# Side-chain replacements in a minibinder for ribonuclease P protein

The target is the ribonuclease P protein component from Synechocystis sp.

Target sequence: MGLPKTLRLKHWQDFQTVYQQGKRHRHSNLLMRVLGDRQADHSRFGITVSQKVSKKATVRNRLKRQIRAVINHFQPQIKPGFDVVIIVLPQGIGCNYERFLRELEQLFSQAGIIDHGHSRNHLL

Starting binder sequence: MKKKLKKYKKKFKKAFKKAGLYSKEVEKDADRFFDQAEDIFNTGASDQEILDRIVLRFMEVFADLFVADDKKSKKLFNKLDKLILEMFDEIMQ

Co-folded model of the target and the binder:
């Protein structure tokens, strides 16, 4: 069900630290805050869908699953030491997996979470 | 626990008013958040899981505060953060 335990950002204080100290990156349908250089052996992700996207939990859960699938797609390329919070913005209700893949690729590359040489062609 | 949730909902709304960010939409969002918080508290999950789920729900409902980067929104976020922790401590005791 989604991300492995080691990739999950789940504790209150860690979210607060990312909000207070993390760098803000925004795309059309996603906002991402990133706290890097943490001297950890892995990176962690928190995914939130604004209730303004949909009041239906089933819709918000589908969008979360799509974001988790994109993170899993990039997992071999994800550098360690990042705490990341991703928020799906209200206009993101219309996004599919491919759109989230493109936006997160750009955001992850911009933030240094993945290497700049892994844009659209991925090694398995 | 309804009385405690109602107490903290009132404090939430008051914090928004003091920050100059209160609206009818915020009122509805606060009602929704506290209804959902009640459900989370009633799950019987661990203290840590309950707190984590309440924080994630707060971010979902009030995403605009998380998106915003101005001092007013940051100050309000910090106040609401403290209220969530106080509420959690009071209810879980």
């Amino acid at each position: 069900m989604g991300l492995p335990k080691t990739l999950r950002l789940k504790h209150w204080q860690d979210f607060q630290t990312v909000y207070q100290q993390g760098k803000r990156h925004r795309h059309s349908n996603l906002l991402m805050r990133v706290l890097g250089d943490r001297q950890a052996d892995h990176s962690r992700f928190g995914i939130t869908v604004s209730q303004k996207v949909s009041k239906k939990a089933t819709v918000r859960n589908r969008l979360k699953r799509q974001i988790r699938a994109v993170i899993n797609h990039f997992q071999p390329q994800i550098k360690p030491g990042f705490d990341v919070v991703i928020i799906v913005l209200p206009q993101g209700i219309g996004c599919n997996y491919e759109r989230f893949l493109r936006e997160l690729e750009q955001l992850f590359s911009q933030a240094g979470i993945i290497d700049h040489g892994h844009s659209r062609n991925h090694l398995l | 626990m309804k009385k405690k949730l109602k107490k903290y909902k009132k404090k939430f709304k008051k914090a928004f008013k003091k920050a100059g960010l209160y609206s009818k939409e915020v009122e509805k969002d606060a009602d929704r958040f506290f209804d959902q918080a009640e459900d989370i508290f009633n799950t019987g999950a661990s203290d840590q899981e309950i707190l984590d789920r309440i924080v994630l729900r707060f971010m979902e409902v009030f995403a605009d505060l998380f998106v915003a980067d101005d001092k007013k929104s940051k100050k309000l976020f910090n106040k609401l953060d403290k209220l969530i922790l106080e509420m959690f401590d009071e209810i879980m005791q």

All structures and binding outcomes here are computed, not measured.

## Trial 1: N78H

Q: How does the N78H variant bind compared with the starting design?

A: It is predicted to bind about as well. In binder helix 5, Asn78 hydrogen-bonds to target Gln20, which histidine only grazes. Binder Asp81 also loses its hydrogen bond to target Trp12, so neither bond seems to count for much. The starting design stays.

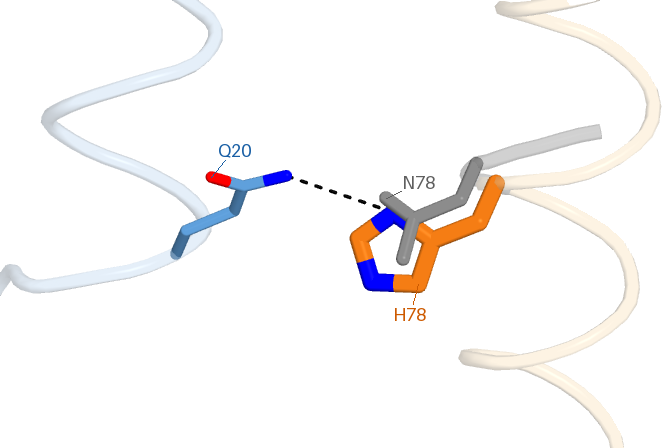
N78H beside target Gln20, with the old side chain gray, the new one orange and the target residue blue. Dashes in these pictures mark polar contacts in a single prediction; a bond that most other predictions lack is treated as absent in the text.

## Trial 2: L65Y

Q: Is L65Y an upgrade?

A: No, a predicted downgrade. Leu65, in binder helix 4, hydrogen-bonds through its backbone to target Tyr19. The variant cannot be placed reliably on the target, so contacts cannot tell us why it suffers. Leucine stays.

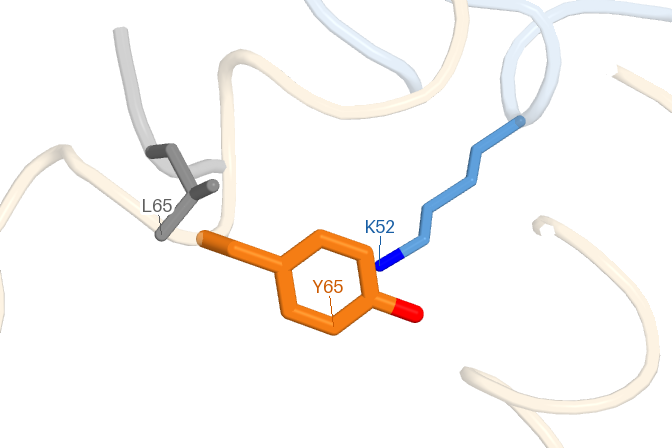
L65Y, laid onto the earlier design's pose, with target Lys52.

## Trial 3: I84Y

Q: Would I84Y hurt how this binder sticks to the target?

A: Yes, it's predicted to hurt. Ile84, in binder helix 5, only brushes target Trp12, and the variant's binding position is uncertain. Perhaps the larger ring disturbs the binder's own packing. We keep isoleucine.

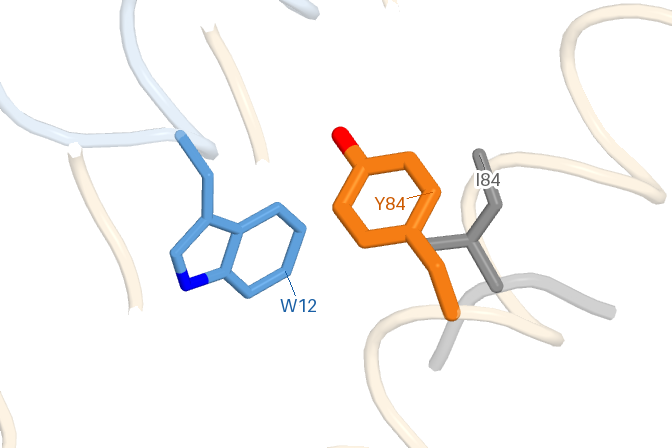
I84Y with target Trp12.

## Trial 4: F77E

Q: What binding outcome should we expect from F77E?

A: Binding is likely impaired. Phe77, in binder helix 5, rests against target Tyr19. Glutamate may be a poor partner for that residue, though there is no trustworthy model of the variant complex to confirm it. The replacement is dropped.

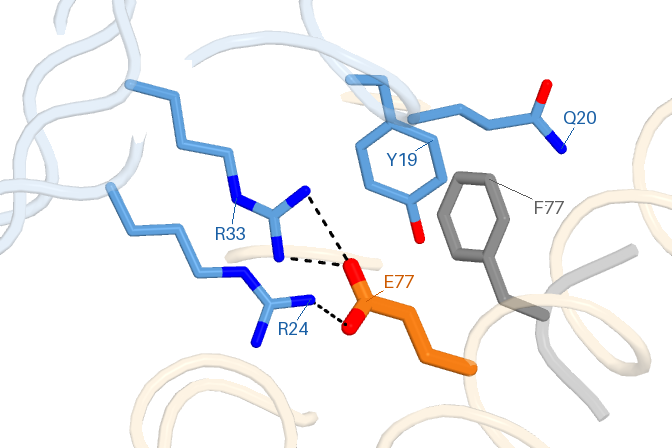
F77E with target Tyr19, Gln20, Arg24 and Arg33.

## Trial 5: D81I

Q: Could D81I cost the binder some of its grip?

A: No, the predicted grip tightens greatly. Asp81, in binder helix 5, lies against target Trp12 and hydrogen-bonds to it and to Gln16. Isoleucine gives up both bonds but keeps the packing, while binder Asp52 settles against target His11. A hydrophobic side chain probably suits the tryptophan ring better than a charge, which is costly to pull out of water. D81I is carried forward.

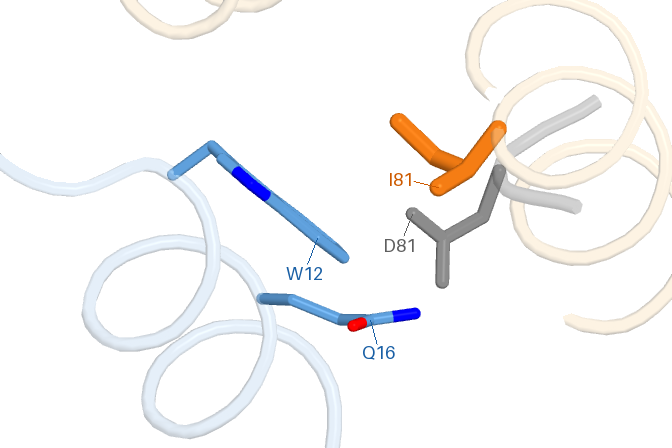
D81I with target Trp12 and Gln16.

## Trial 6: A68Q

Q: Does A68Q cost us anything in binding?

A: No, predicted binding holds. This binder loop position hydrogen-bonds to target Arg33 through its backbone, whichever side chain it carries. New bonds from binder Val67 to target Arg33 and binder Lys74 to target Gln20 bring no evident benefit, so alanine stays.

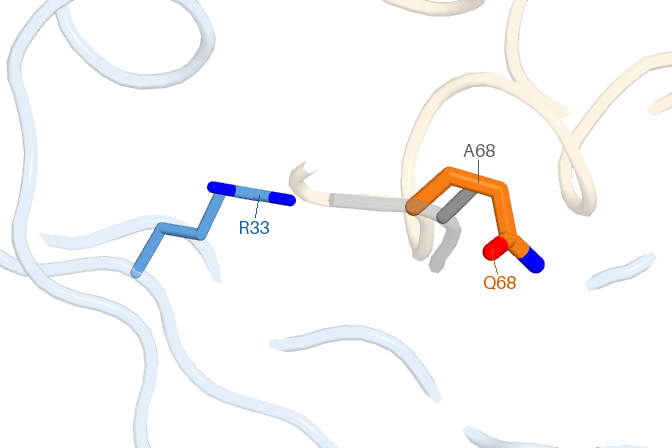
A68Q with target Arg33.

## Trial 7: D52Y

Q: How does the D52Y variant bind compared with the best design so far?

A: It is predicted to bind more weakly. Asp52, in binder helix 3, hydrogen-bonds to target His11 and the backbone of Trp12. Tyrosine lies against target Lys10, His11 and Phe15 but makes neither bond. The extra packing apparently cannot make up for a short, well-placed acceptor. We keep aspartate.

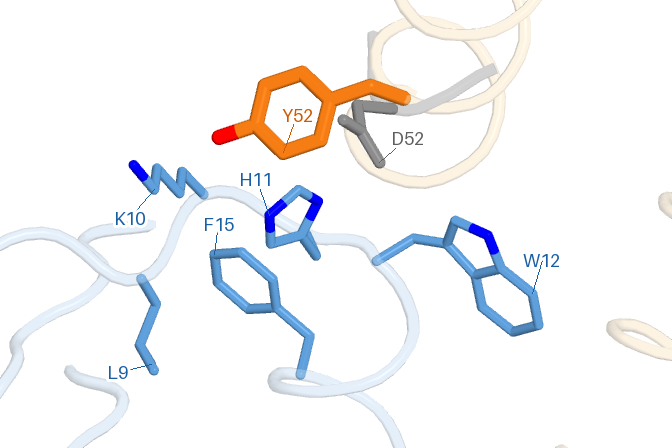
D52Y with target Leu9, Lys10, His11, Trp12 and Phe15.

## Trial 8: R57D

Q: Is R57D an upgrade?

A: Yes, a predicted upgrade. Arg57, in binder helix 3, hydrogen-bonds to target Gln51 but holds a positive charge near target Arg60. Aspartate keeps the bond and presumably relieves the repulsion. Binder Glu60 also gains a hydrogen bond to the backbone of target Val49. R57D joins D81I.

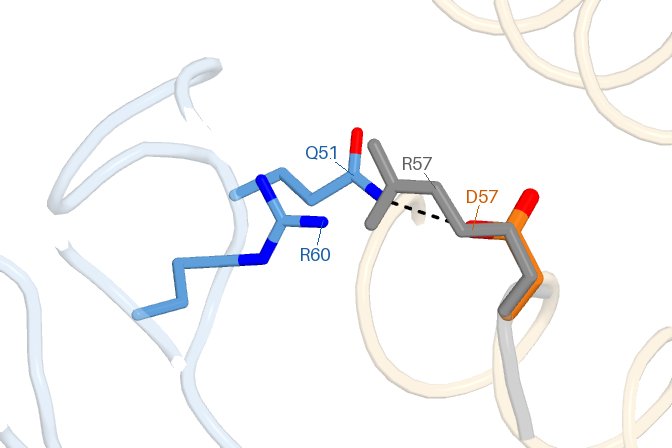
R57D with target Gln51 and Arg60.

## Trial 9: D57T

Q: Would D57T hurt how the binder sticks?

A: No, likely no real effect. Threonine lacks both the negative charge and the hydrogen bond to target Gln51, which it scarcely reaches. This suggests that the gain at binder position 57 comes mainly from removing arginine. Aspartate stays.

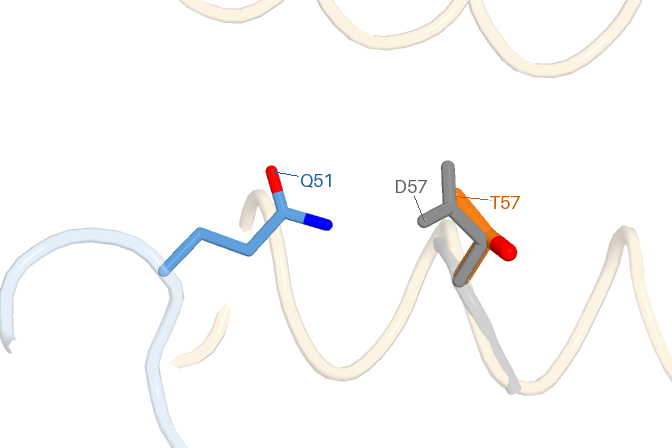
D57T with target Gln51.

## Trial 10: R32T

Q: What should we expect from R32T relative to the best design so far?

A: Binding is likely comparable. Arg32, in binder helix 2, hydrogen-bonds to target Gln51 and leans on target Lys55, another positive residue. Threonine hardly meets either, so lost contact and relieved repulsion may cancel. Arginine remains.

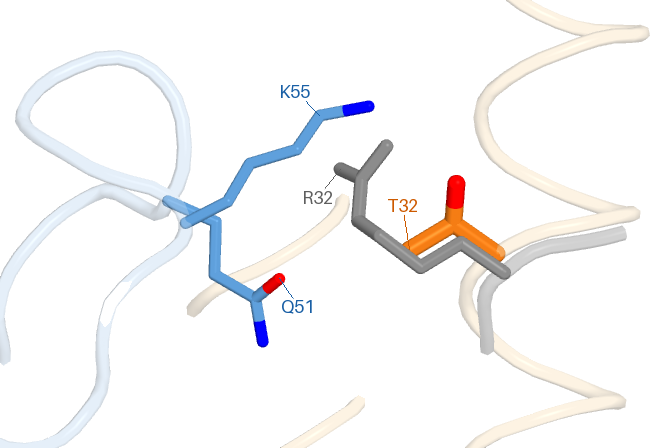
R32T with target Gln51 and Lys55.

## Trial 11: F66Y

Q: Could F66Y cost the binder some of its grip?

A: Yes, the modelled grip loosens. Phe66, in binder helix 4, nestles among target Tyr19, Arg33, Val85 and Ile87. Tyrosine keeps these contacts and adds a hydrogen bond to the backbone of target Phe15. However, binder Glu25 loses its salt bridge to target Lys52, Asp57 its bond to target Gln51, and Val67 its contact with target Leu31. Accommodating the hydroxyl may shift the binder. Phenylalanine stays.

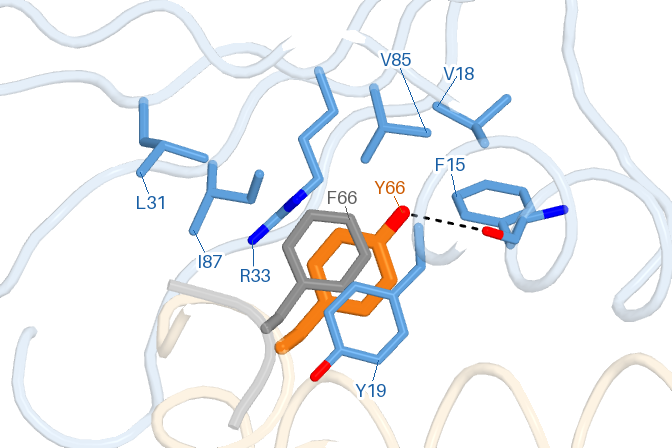
F66Y with target residues including Phe15, Tyr19, Arg33, Val85 and Ile87.

## Trial 12: S73Y

Q: Does S73Y cost us anything in binding?

A: No cost is predicted. Serine and tyrosine alike only skim target Tyr19 from binder helix 5, so the added ring seems to find nothing to hold. We keep serine.

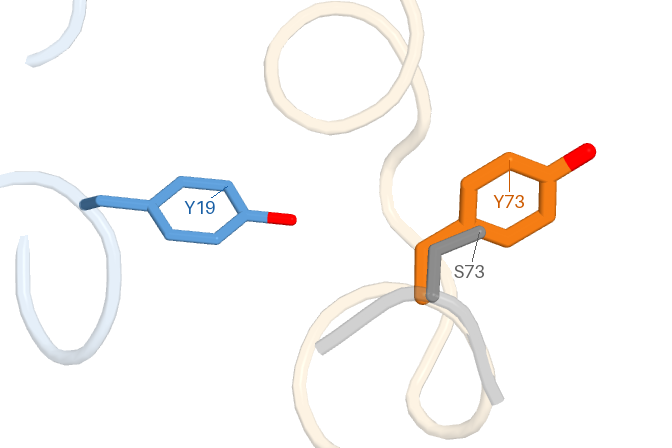
S73Y with target Tyr19.

## Trial 13: E60M

Q: How does the E60M variant bind compared with the best design so far?

A: It is predicted to bind far more weakly. Glu60, in binder helix 3, forms salt bridges with target Arg60 and Lys64, sits against Thr48 and Val49, and hydrogen-bonds to the target backbone at Val49 and Gln51. Methionine merely rests on target Gln51 and Arg60, and neighboring binder residues lose contacts with Gln51. An uncharged side chain apparently cannot sustain this polar network. Glutamate stays.

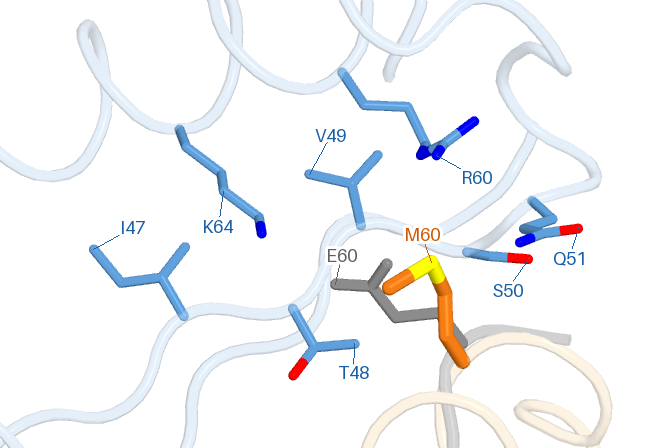
E60M with target Ile47 through Gln51, Arg60 and Lys64.

## Trial 14: F77R

Q: Is F77R an upgrade?

A: Yes, a large predicted upgrade. Binder position 77 trades packing against target Tyr19 for a hydrogen bond to its backbone, despite the nearby positive charge of target Arg33. Binder Leu56 gains contact with target Trp12, and binder Met59 with target Gln16 and Tyr19, while binder Leu65 and Phe66 give up some contacts. Arginine can donate a hydrogen bond to a backbone carbonyl, as phenylalanine and glutamate cannot, and this may reseat the binder. F77R is carried forward.

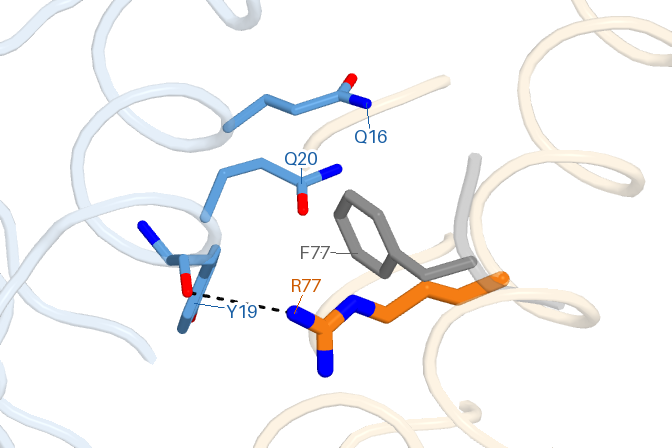
F77R with target Gln16, Tyr19 and Gln20.

## Trial 15: R32Y

Q: Would R32Y hurt how the binder sticks?

A: Yes, it's predicted to hurt. Tyrosine lies against target Gln51 but loses arginine's hydrogen bond there and its contact with target Lys55. Bonds from binder Asp57 to target Gln51 and binder Asn78 to target Gln20 also go. Since threonine is tolerated, albeit before F77R, the bulky ring is a likelier cause than the missing arginine. The replacement is dropped.

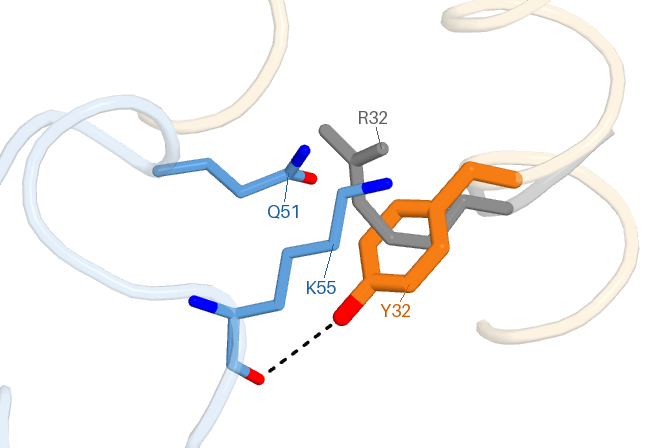
R32Y with target Gln51 and Lys55.

## Trial 16: A63T

Q: What binding outcome should we expect from A63T?

A: Likely one comparable to the best design so far. In binder helix 4, alanine and threonine both sit against target Ser50. Binder Val67 loses contact with target Leu89 at no apparent cost. Alanine stays.

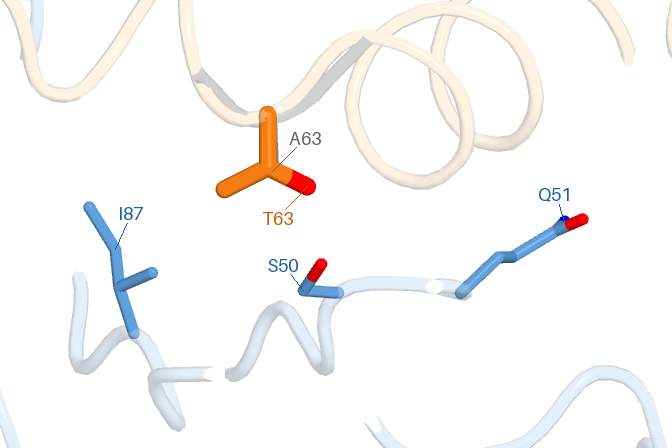
A63T with target Ser50, Gln51 and Ile87.

## The design with R57D+F77R+D81I

The best design overall carries R57D+F77R+D81I. It is predicted to bind far better than the start, with a confidently modelled interface.

Final sequence: MKKKLKKYKKKFKKAFKKAGLYSKEVEKDADRFFDQAEDIFNTGASDQEILDRIVLDFMEVFADLFVADDKKSKKLRNKLIKLILEMFDEIMQ

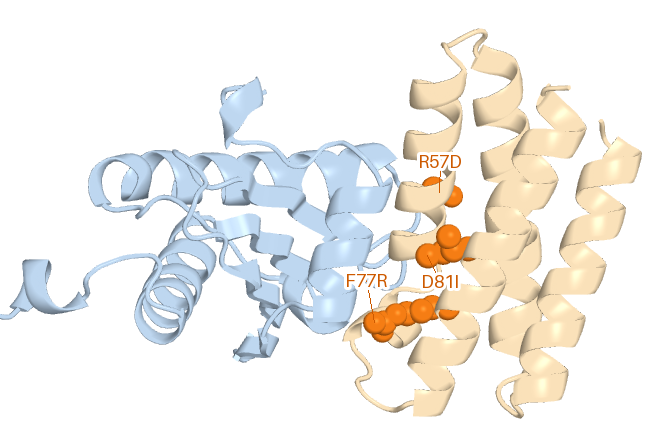
The whole final complex, with the target pale blue, the binder pale orange and the side chains changed by R57D+F77R+D81I as orange spheres.

## What this target wants from a binder

The predictions favor hydrophobic cover for target Trp12, supplied by binder Ile81 alongside Leu51, Val55, Leu56 and Leu85. They also favor acidic side chains where polar partners await: binder Glu60 facing target Arg60 and Lys64, and binder Asp52 at target His11. Around target Tyr19, they prefer phenylalanine at binder position 66 and the long hydrogen-bond donor arginine at 77. Binder position 57 takes aspartate or threonine about equally well, and positions 63, 68, 73 and 78 each tolerate the one replacement tried.

In the binder, the predictions argue against arginine at 57, acidic residues at 77 and 81, methionine at 60, and tyrosine at 32, 52, 65, 66 or 84.